Side-chain changes in a minibinder against a Streptomyces DUF3846 protein

The target was a DUF3846 domain-containing protein from Streptomyces, or possibly one domain of it: MPNTRTITGFALLVRTDGQFRLLDWPANDDQHLKILYAACDCDHIDAVQITDHLTMWVDDEGMLNDSALNQGATLLYALHRPLHQPYFGHALFTGGADAEGNTLGLTELEATRLVEIYLTAGTIPAQRTTR

The starting minibinder had the sequence: NHHHKKTMKEIQKAAIEFGVDFLAHIKALIDELKADGVDVADFKEELQENVDDLADLAKQHKGVKPAGEGKLYKKLEKAINNIVDLVKKVMAAM

A model of the two together, with the target as the first chain:
Amino acid sequence: MPNTRTITGFALLVRTDGQFRLLDWPANDDQHLKILYAACDCDHIDAVQITDHLTMWVDDEGMLNDSALNQGATLLYALHRPLHQPYFGHALFTGGADAEGNTLGLTELEATRLVEIYLTAGTIPAQRTTR
Amino acid sequence: NHHHKKTMKEIQKAAIEFGVDFLAHIKALIDELKADGVDVADFKEELQENVDDLADLAKQHKGVKPAGEGKLYKKLEKAINNIVDLVKKVMAAM
Repeated sequence: MPNTRTITGFALLVRTDGQFRLLDWPANDDQHLKILYAACDCDHIDAVQITDHLTMWVDDEGMLNDSALNQGATLLYALHRPLHQPYFGHALFTGGADAEGNTLGLTELEATRLVEIYLTAGTIPAQRTTR
Repeated sequence: NHHHKKTMKEIQKAAIEFGVDFLAHIKALIDELKADGVDVADFKEELQENVDDLADLAKQHKGVKPAGEGKLYKKLEKAINNIVDLVKKVMAAM
């Protein structure tokens, strides 16, 4: 079955300084590696499966001395799975995979939830709370 | 890009840094709950236990020898995950 170009999702970039950005994740898989390398600013990308619906992409060489701890990415991992190591370098969060192994974007709901969790647990909490 | 890899001791330092920063965020969340009228006594007790545990592990980290690094890392892993469990409890109360 051909991959359709009409299904667009989201990816969440979390940088080592704590800045985050939602990116479009196009259905066209030919663009995915360009997005990953540009977002993570690295030469070798690694996929870390967090859940069936959440994949974290990080520098495969992020354990090198030059890469900074990514507190935000480490936090997002730890909130979904028991943490076995800290993560280094910028991280891009995407969704799961389709039956062909293509990386899906986060749905709008998934992306919104992930950003809310990040902002609640990792930033100044009073400014994010609505009662 | 690099022939040098982070040592176990550097990884442990990063884990400690993560834990310290995260405990500070949890304290801010607890303070917000208290300002909202929530009884936070149990959260404050658990926070202090995790602060003390991480401080003790940070002290062990300064003197750790290569033969003891694996054991210390396992203790740090557990301590970090305990800290994460606390934030989940605090967030659930918000």

Every structure and binding outcome below came from computational prediction, not measurement.

The first mutant carried V87L, in helix 3 of the binder, where the valine only grazed target L79. Predicted affinity decreased sharply, and the starting design remained the template. No reliable pose was obtained. So slight a contact hardly explained the loss, although the larger leucine may have lacked room.

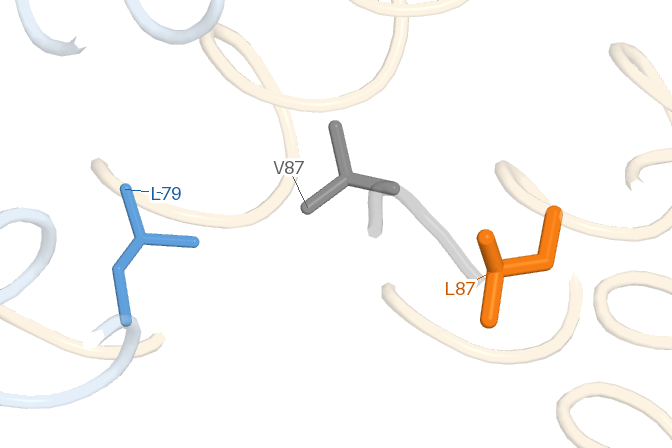
Binder change V87L, overlaid on the template's pose beside target L79, with the old side chain in gray, the new one in orange and the target in blue. Dashes in these pictures mark polar contacts in a single prediction; the text goes by what most predictions agree on, which may be fewer bonds.

In helix 1, F22L replaced a phenylalanine that rested against target L75 and A121. The modelled interaction became much stronger, and this mutant became the template. The leucine kept only the contact with L75, while binder F18 reached target L83 and binder H4 formed a backbone hydrogen bond with target N65. A smaller hydrophobic side chain probably let the surrounding interface settle more comfortably.

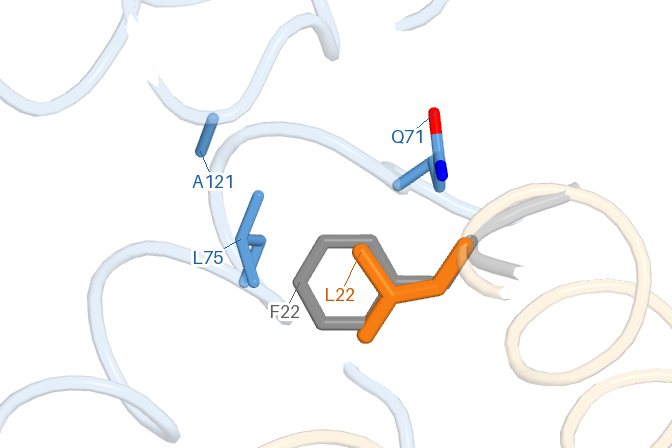
Binder change F22L with target Q71, L75 and A121.

The next mutant combined E17Q in helix 1 with V84R in helix 3, where the original residues touched target L69 and A78, respectively. It was expected to be a far weaker binder and could not be placed with confidence. Forcing a long, charged arginine against a nonpolar patch seemed the likelier cause, but neither change was tested alone.

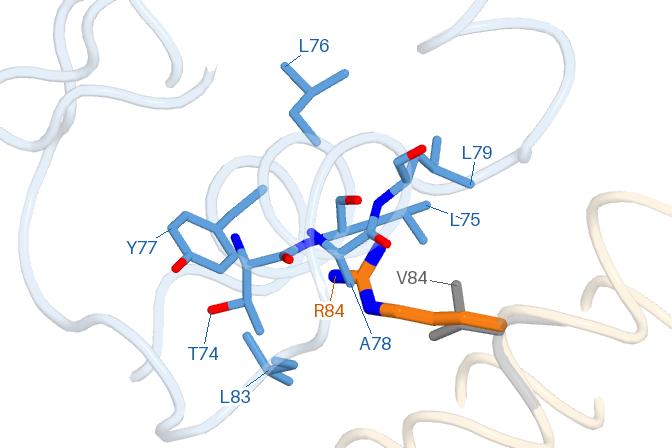
Binder change V84R, overlaid on the template's pose, with target T74 to L79 and L83.

V87L was then made in the template containing L22, where the valine again lay at the edge of target L79. This time it was predicted to be harmless, though it was not retained. The leucine brushed target L75, L79 and A121. Binder F22 had also touched L75 and A121, which suggested that this region could accommodate the extra bulk once the aromatic ring was gone.

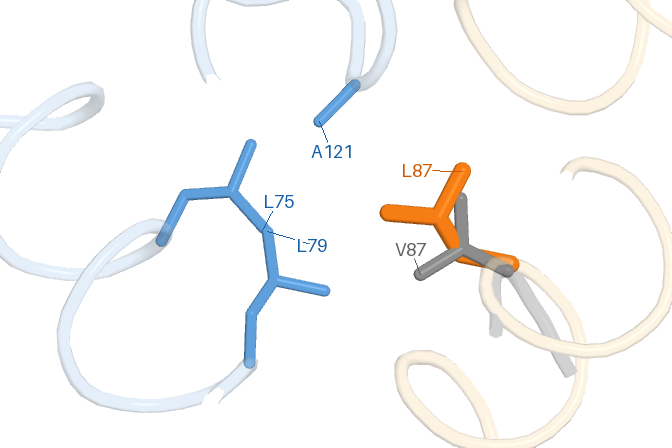
Binder change V87L with target L75, L79 and A121.

In the binder's N-terminal loop, K5R exchanged a lysine lying against target L64 for arginine. Predicted affinity hardly moved, and the template stood. The arginine kept that contact, presumably because both side chains offer a long aliphatic stem, although the backbone bond between binder H4 and target N65 disappeared.

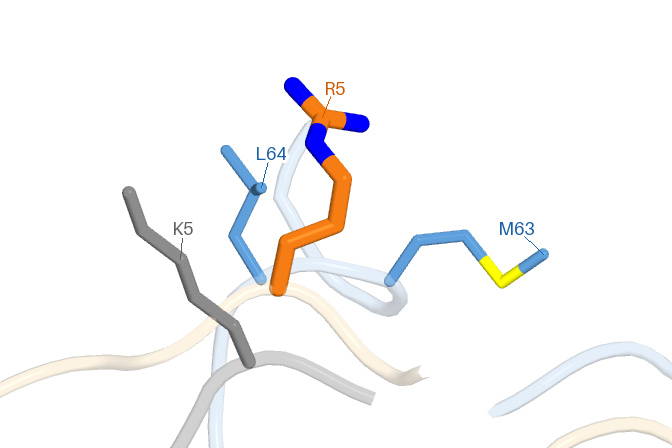
Binder change K5R with target M63 and L64.

K6E, in the same loop, was paired with L29Q in helix 1. Binder K6 had hydrogen-bonded to the backbone of target G62, N65 and S67, paired its own backbone with that of M63, and leaned on M63 and F88; binder L29 only skimmed target T120. The modelled interaction became much weaker. The glutamate kept only its packing against M63, the glutamine bonded to the T120 backbone, and binder H4 lost its bond to N65. A carboxylate cannot donate hydrogen bonds to backbone carbonyls as lysine does, which made K6E the more plausible cause without excluding L29Q.

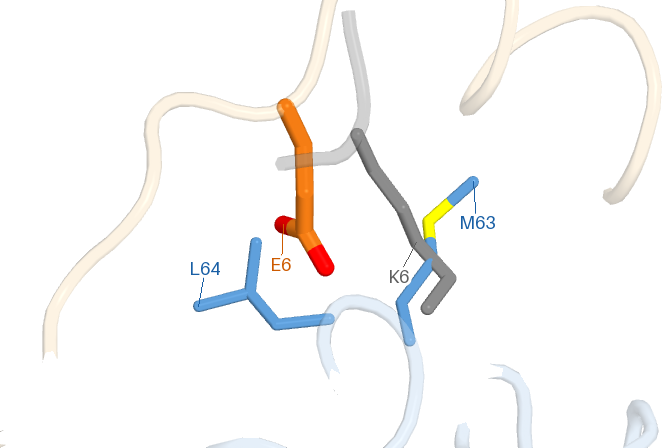
Binder change K6E with target M63 and L64, the template overlaid on the mutant's pose.

F18T and L29N were introduced together in helix 1. The phenylalanine had been seated among target Q71, T74, L75 and L83, whereas the leucine made only glancing contact with target T120. The pair was predicted to be very harmful, and no dependable pose emerged. Threonine was probably too small to cover the ring's site, though the two effects could not be separated.

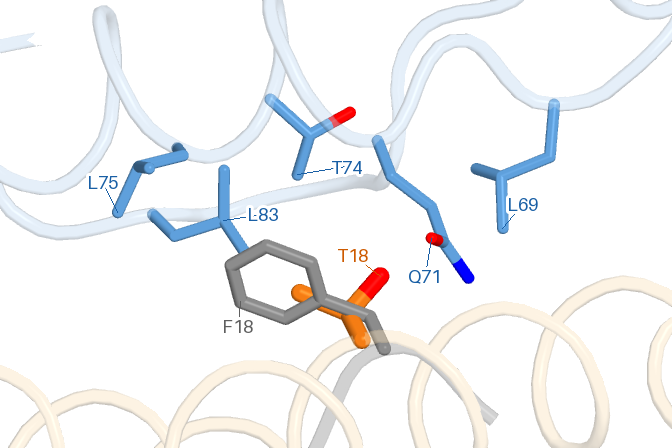
Binder change F18T with target L69, Q71, T74, L75 and L83.

F18N, made alone, removed the same ring from target Q71, T74, L75 and L83. Predicted affinity decreased steeply, and the binder's placement was again uncertain. Replacing F18 with a small polar residue was thus sufficient for a large loss, consistent with the ring serving as a hydrophobic anchor.

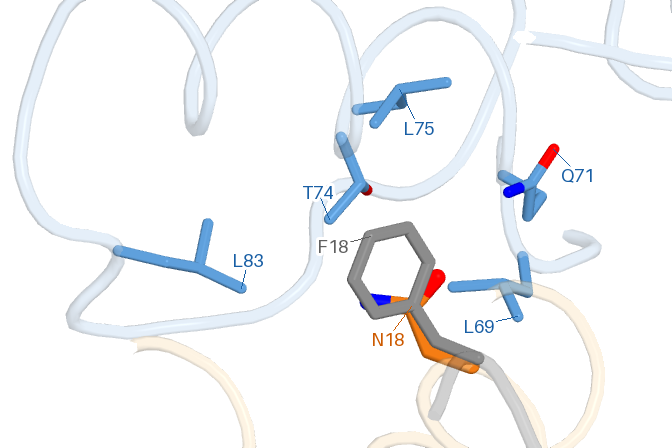
Binder change F18N with target L69, Q71, T74, L75 and L83.

Another helix 1 mutant joined G19M to H25N. The glycine had no consistent target contact, while the histidine lay against target A121 and G122 and hydrogen-bonded to their backbone and that of T120. Binding was expected to be about as strong as before, and neither change was kept. The methionine found no steady partner; the asparagine bonded to the backbone of target A121 and T123 and touched A121 and P125. Contacts elsewhere were both gained and lost, and one polar side chain apparently stood in for another.

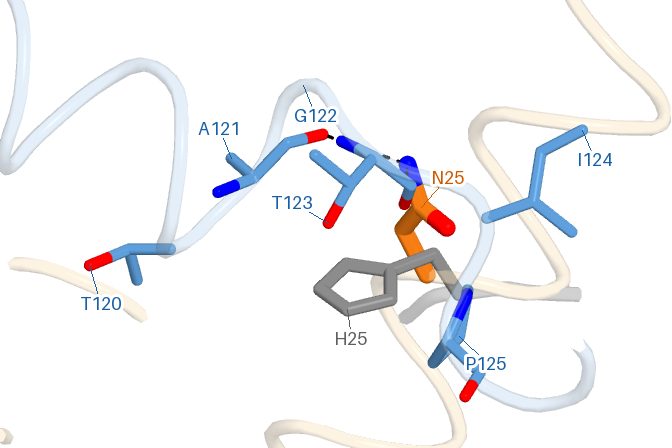
Binder change H25N with target T120 to P125.

K6V placed a short, branched residue where the lysine had bonded to the backbone of target G62, M63, N65 and S67 and touched M63 and F88. This mutant was expected to be a much weaker binder. The valine met target M63 and L64 but made none of those hydrogen bonds; binder H4 also lost its bond to target N65, and binder I11 left target P86. Nonpolar contact seemed a poor substitute for the lysine's hold on this target loop.

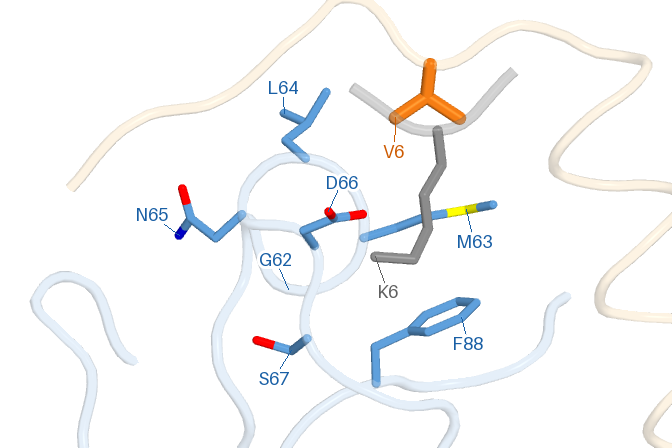
Binder change K6V with target G62 to S67 and F88.

K5R was next combined with A15L in helix 1. The lysine had rested on target L64, and the alanine scarcely reached target P86. Predicted affinity increased, and both changes entered the template. The arginine stayed on L64 and the leucine settled against P86, while the backbone of binder F18 gained a hydrogen bond to target Q71 and binder H4 lost its bond to target N65. Since K5R alone had been neutral, the gain probably came from leucine filling the space beside the proline ring.

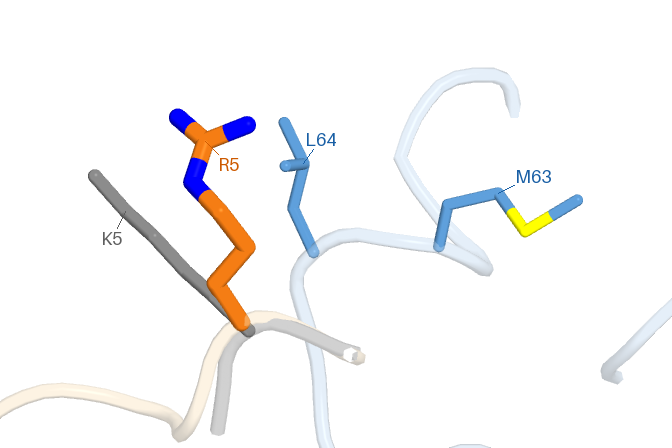
Binder change K5R beside target M63 and L64.

Two charges were reversed with K6E and K88E. Binder K6 had held the backbone of target G62, M63, N65 and S67, while binder K88, in helix 3, lay along target L79 and bonded to its backbone. The modelled interaction weakened greatly, leaving no trustworthy pose. Both positions lost a side-chain hydrogen-bond donor, but given the sensitivity of position 6, the part played by K88E remained unknown.

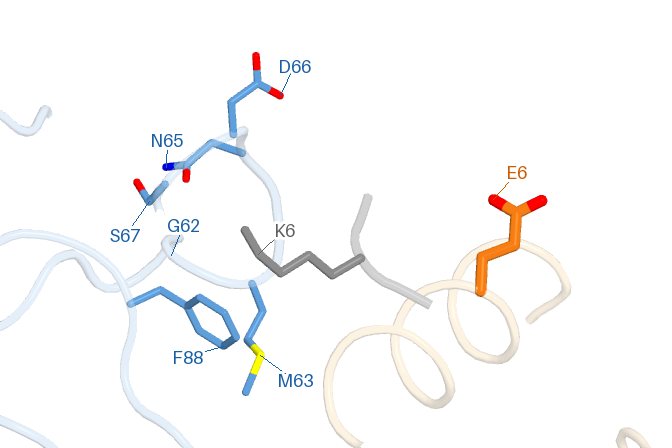
Binder change K6E, overlaid on the template's pose, with target G62, M63, N65, D66, S67 and F88.

In helix 3, E77I replaced a glutamate that lay against target H84. The change was predicted to be helpful and was carried into the template. The isoleucine spread across target L83, H84 and Q85, suggesting that this loop suited a branched nonpolar side chain better than a charged one. Elsewhere, binder I11 shifted from target P86 to F88, binder A14 met target L69, and binder D21 bonded to target Q71, although binder K6 lost its contacts with target M63.

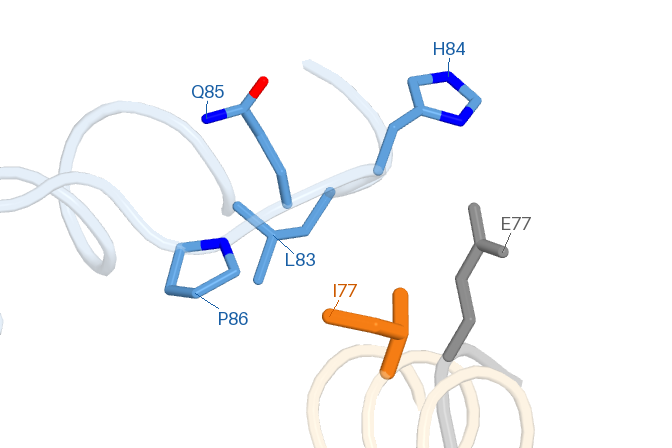
Binder change E77I with target L83, H84, Q85 and P86.

The loop change R5K was tested with N81D in helix 3. The arginine by then only brushed target L64, whereas the asparagine touched target P82 and L83 and bonded to the L83 backbone. Predicted affinity was essentially unchanged, and the template was kept. Both new residues reproduced the old contacts, the aspartate probably because it resembles asparagine in shape. Added contacts of binder D21 and M94, with target T123 and T120 respectively, brought no evident benefit.

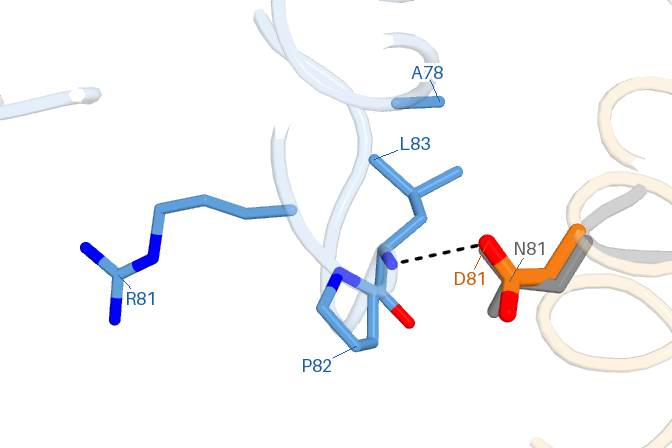
Binder change N81D with target A78, R81, P82 and L83.

A14M lengthened a helix 1 side chain that sat against target L69. It was predicted to be harmless but was not adopted. The methionine still touched only L69, so its extra length apparently found little more to bury.

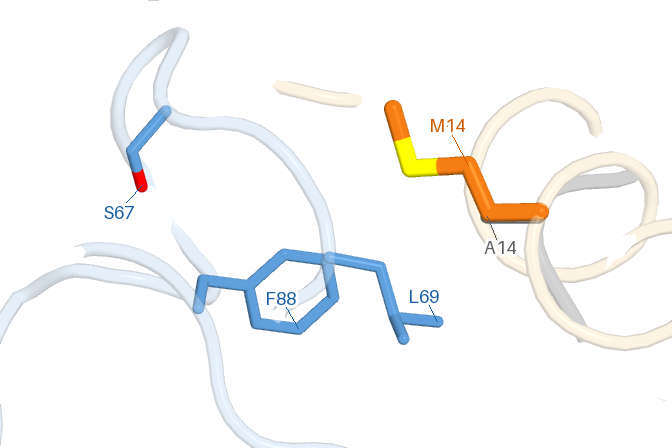
Binder change A14M with target S67, L69 and F88.

At the neighboring position, L15M replaced the leucine resting on target P86. The modelled interaction held steady, and leucine stayed in the template. Methionine covered the same proline, and binder K6 gained packing against target N65. Either of these similarly sized hydrophobic residues seemed able to span the gap.

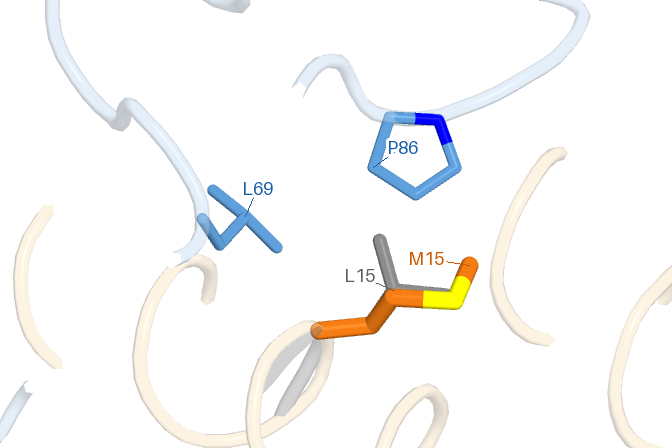
Binder change L15M with target L69 and P86.

A14Y put an aromatic ring where the alanine met target L69. The mutant was expected to bind about as well as the template and was not taken forward. The tyrosine touched target L69 and F88, and some contacts appeared elsewhere, but binder I11 lost its own contact with F88. The ring may therefore have partly traded one contact for another.

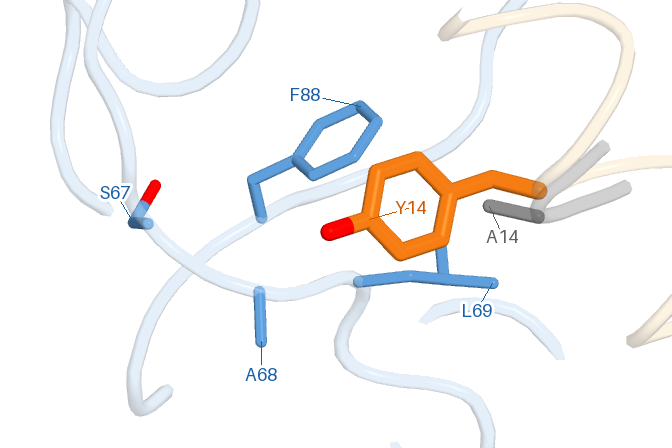
Binder change A14Y with target S67, A68, L69 and F88.

R5K was also made alone, at the loop arginine that skimmed target L64. Predicted affinity stayed level, and arginine was retained. The lysine lay more fully against L64, but the two basic residues again appeared interchangeable, supporting A15L as the source of the earlier gain.

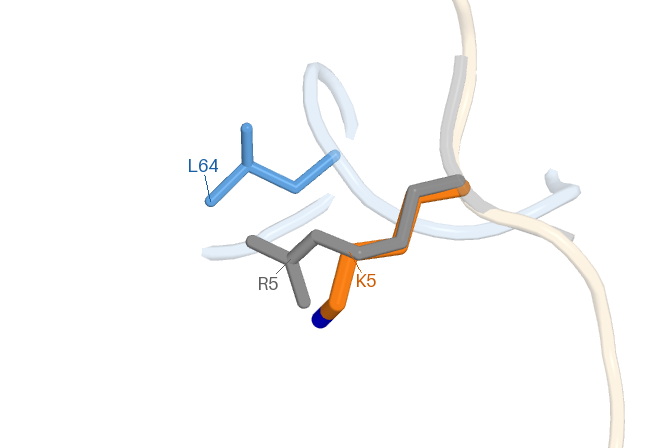
Binder change R5K with target L64.

H25S shortened the helix 1 residue that bonded to the backbone of target T120 and G122 and touched A121 and G122. The change was predicted to be harmless, and the template stayed as it was. Serine bonded to the A121 backbone, while binder V87 lost contact with A121 and binder K88 lost its bond to target L79. As with asparagine, a polar group reaching this stretch of backbone appeared to suffice.

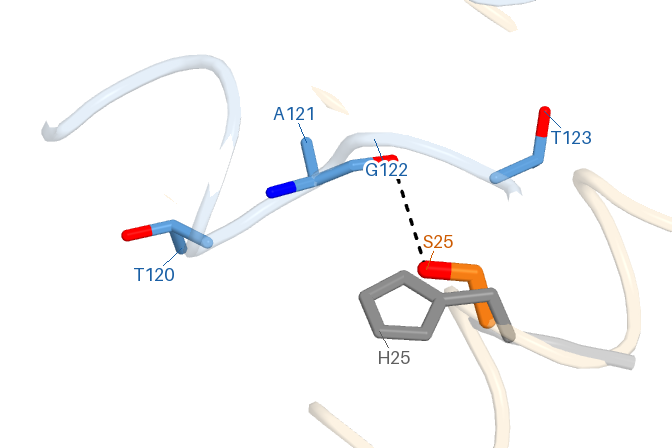
Binder change H25S with target T120, A121, G122 and T123.

The best design carried K5R, A15L, F22L and E77I. Its interface was modelled with confidence, and it was expected to be a far stronger binder than the starting design.

Its sequence was: NHHHRKTMKEIQKALIEFGVDLLAHIKALIDELKADGVDVADFKEELQENVDDLADLAKQHKGVKPAGEGKLYKKLIKAINNIVDLVKKVMAAM

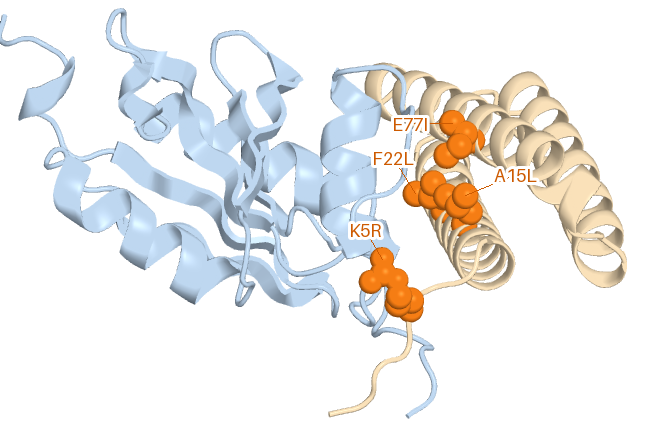
The whole final complex, with the target in pale blue, the binder in pale orange and the side chains that differ from the start as orange spheres.

Overall, the predictions favored a binder that covered the target's helical surface around L75 with well-fitted hydrophobic residues. These were a phenylalanine at binder position 18 against target Q71, T74 and L75, leucine in preference to phenylalanine at position 22, and probably a compact residue such as valine at position 84 against target L75, A78 and L79. Along the target loop from L83 to P86, they favored leucine or methionine at binder position 15 and isoleucine over glutamate at position 77.

The favored polar contacts were mostly with the target's backbone. Lysine at binder position 6 held target G62, N65 and S67, histidine, asparagine or serine served at position 25, and asparagine or aspartate served at position 81. Binder position 5 accepted either lysine or arginine, and position 14 tolerated larger residues without gain. The predictions argued against replacing binder K6, putting a small polar residue at position 18, or enlarging position 87 while F22 remained. Arginine at position 84 was also suspect, although that evidence came only from a double mutant.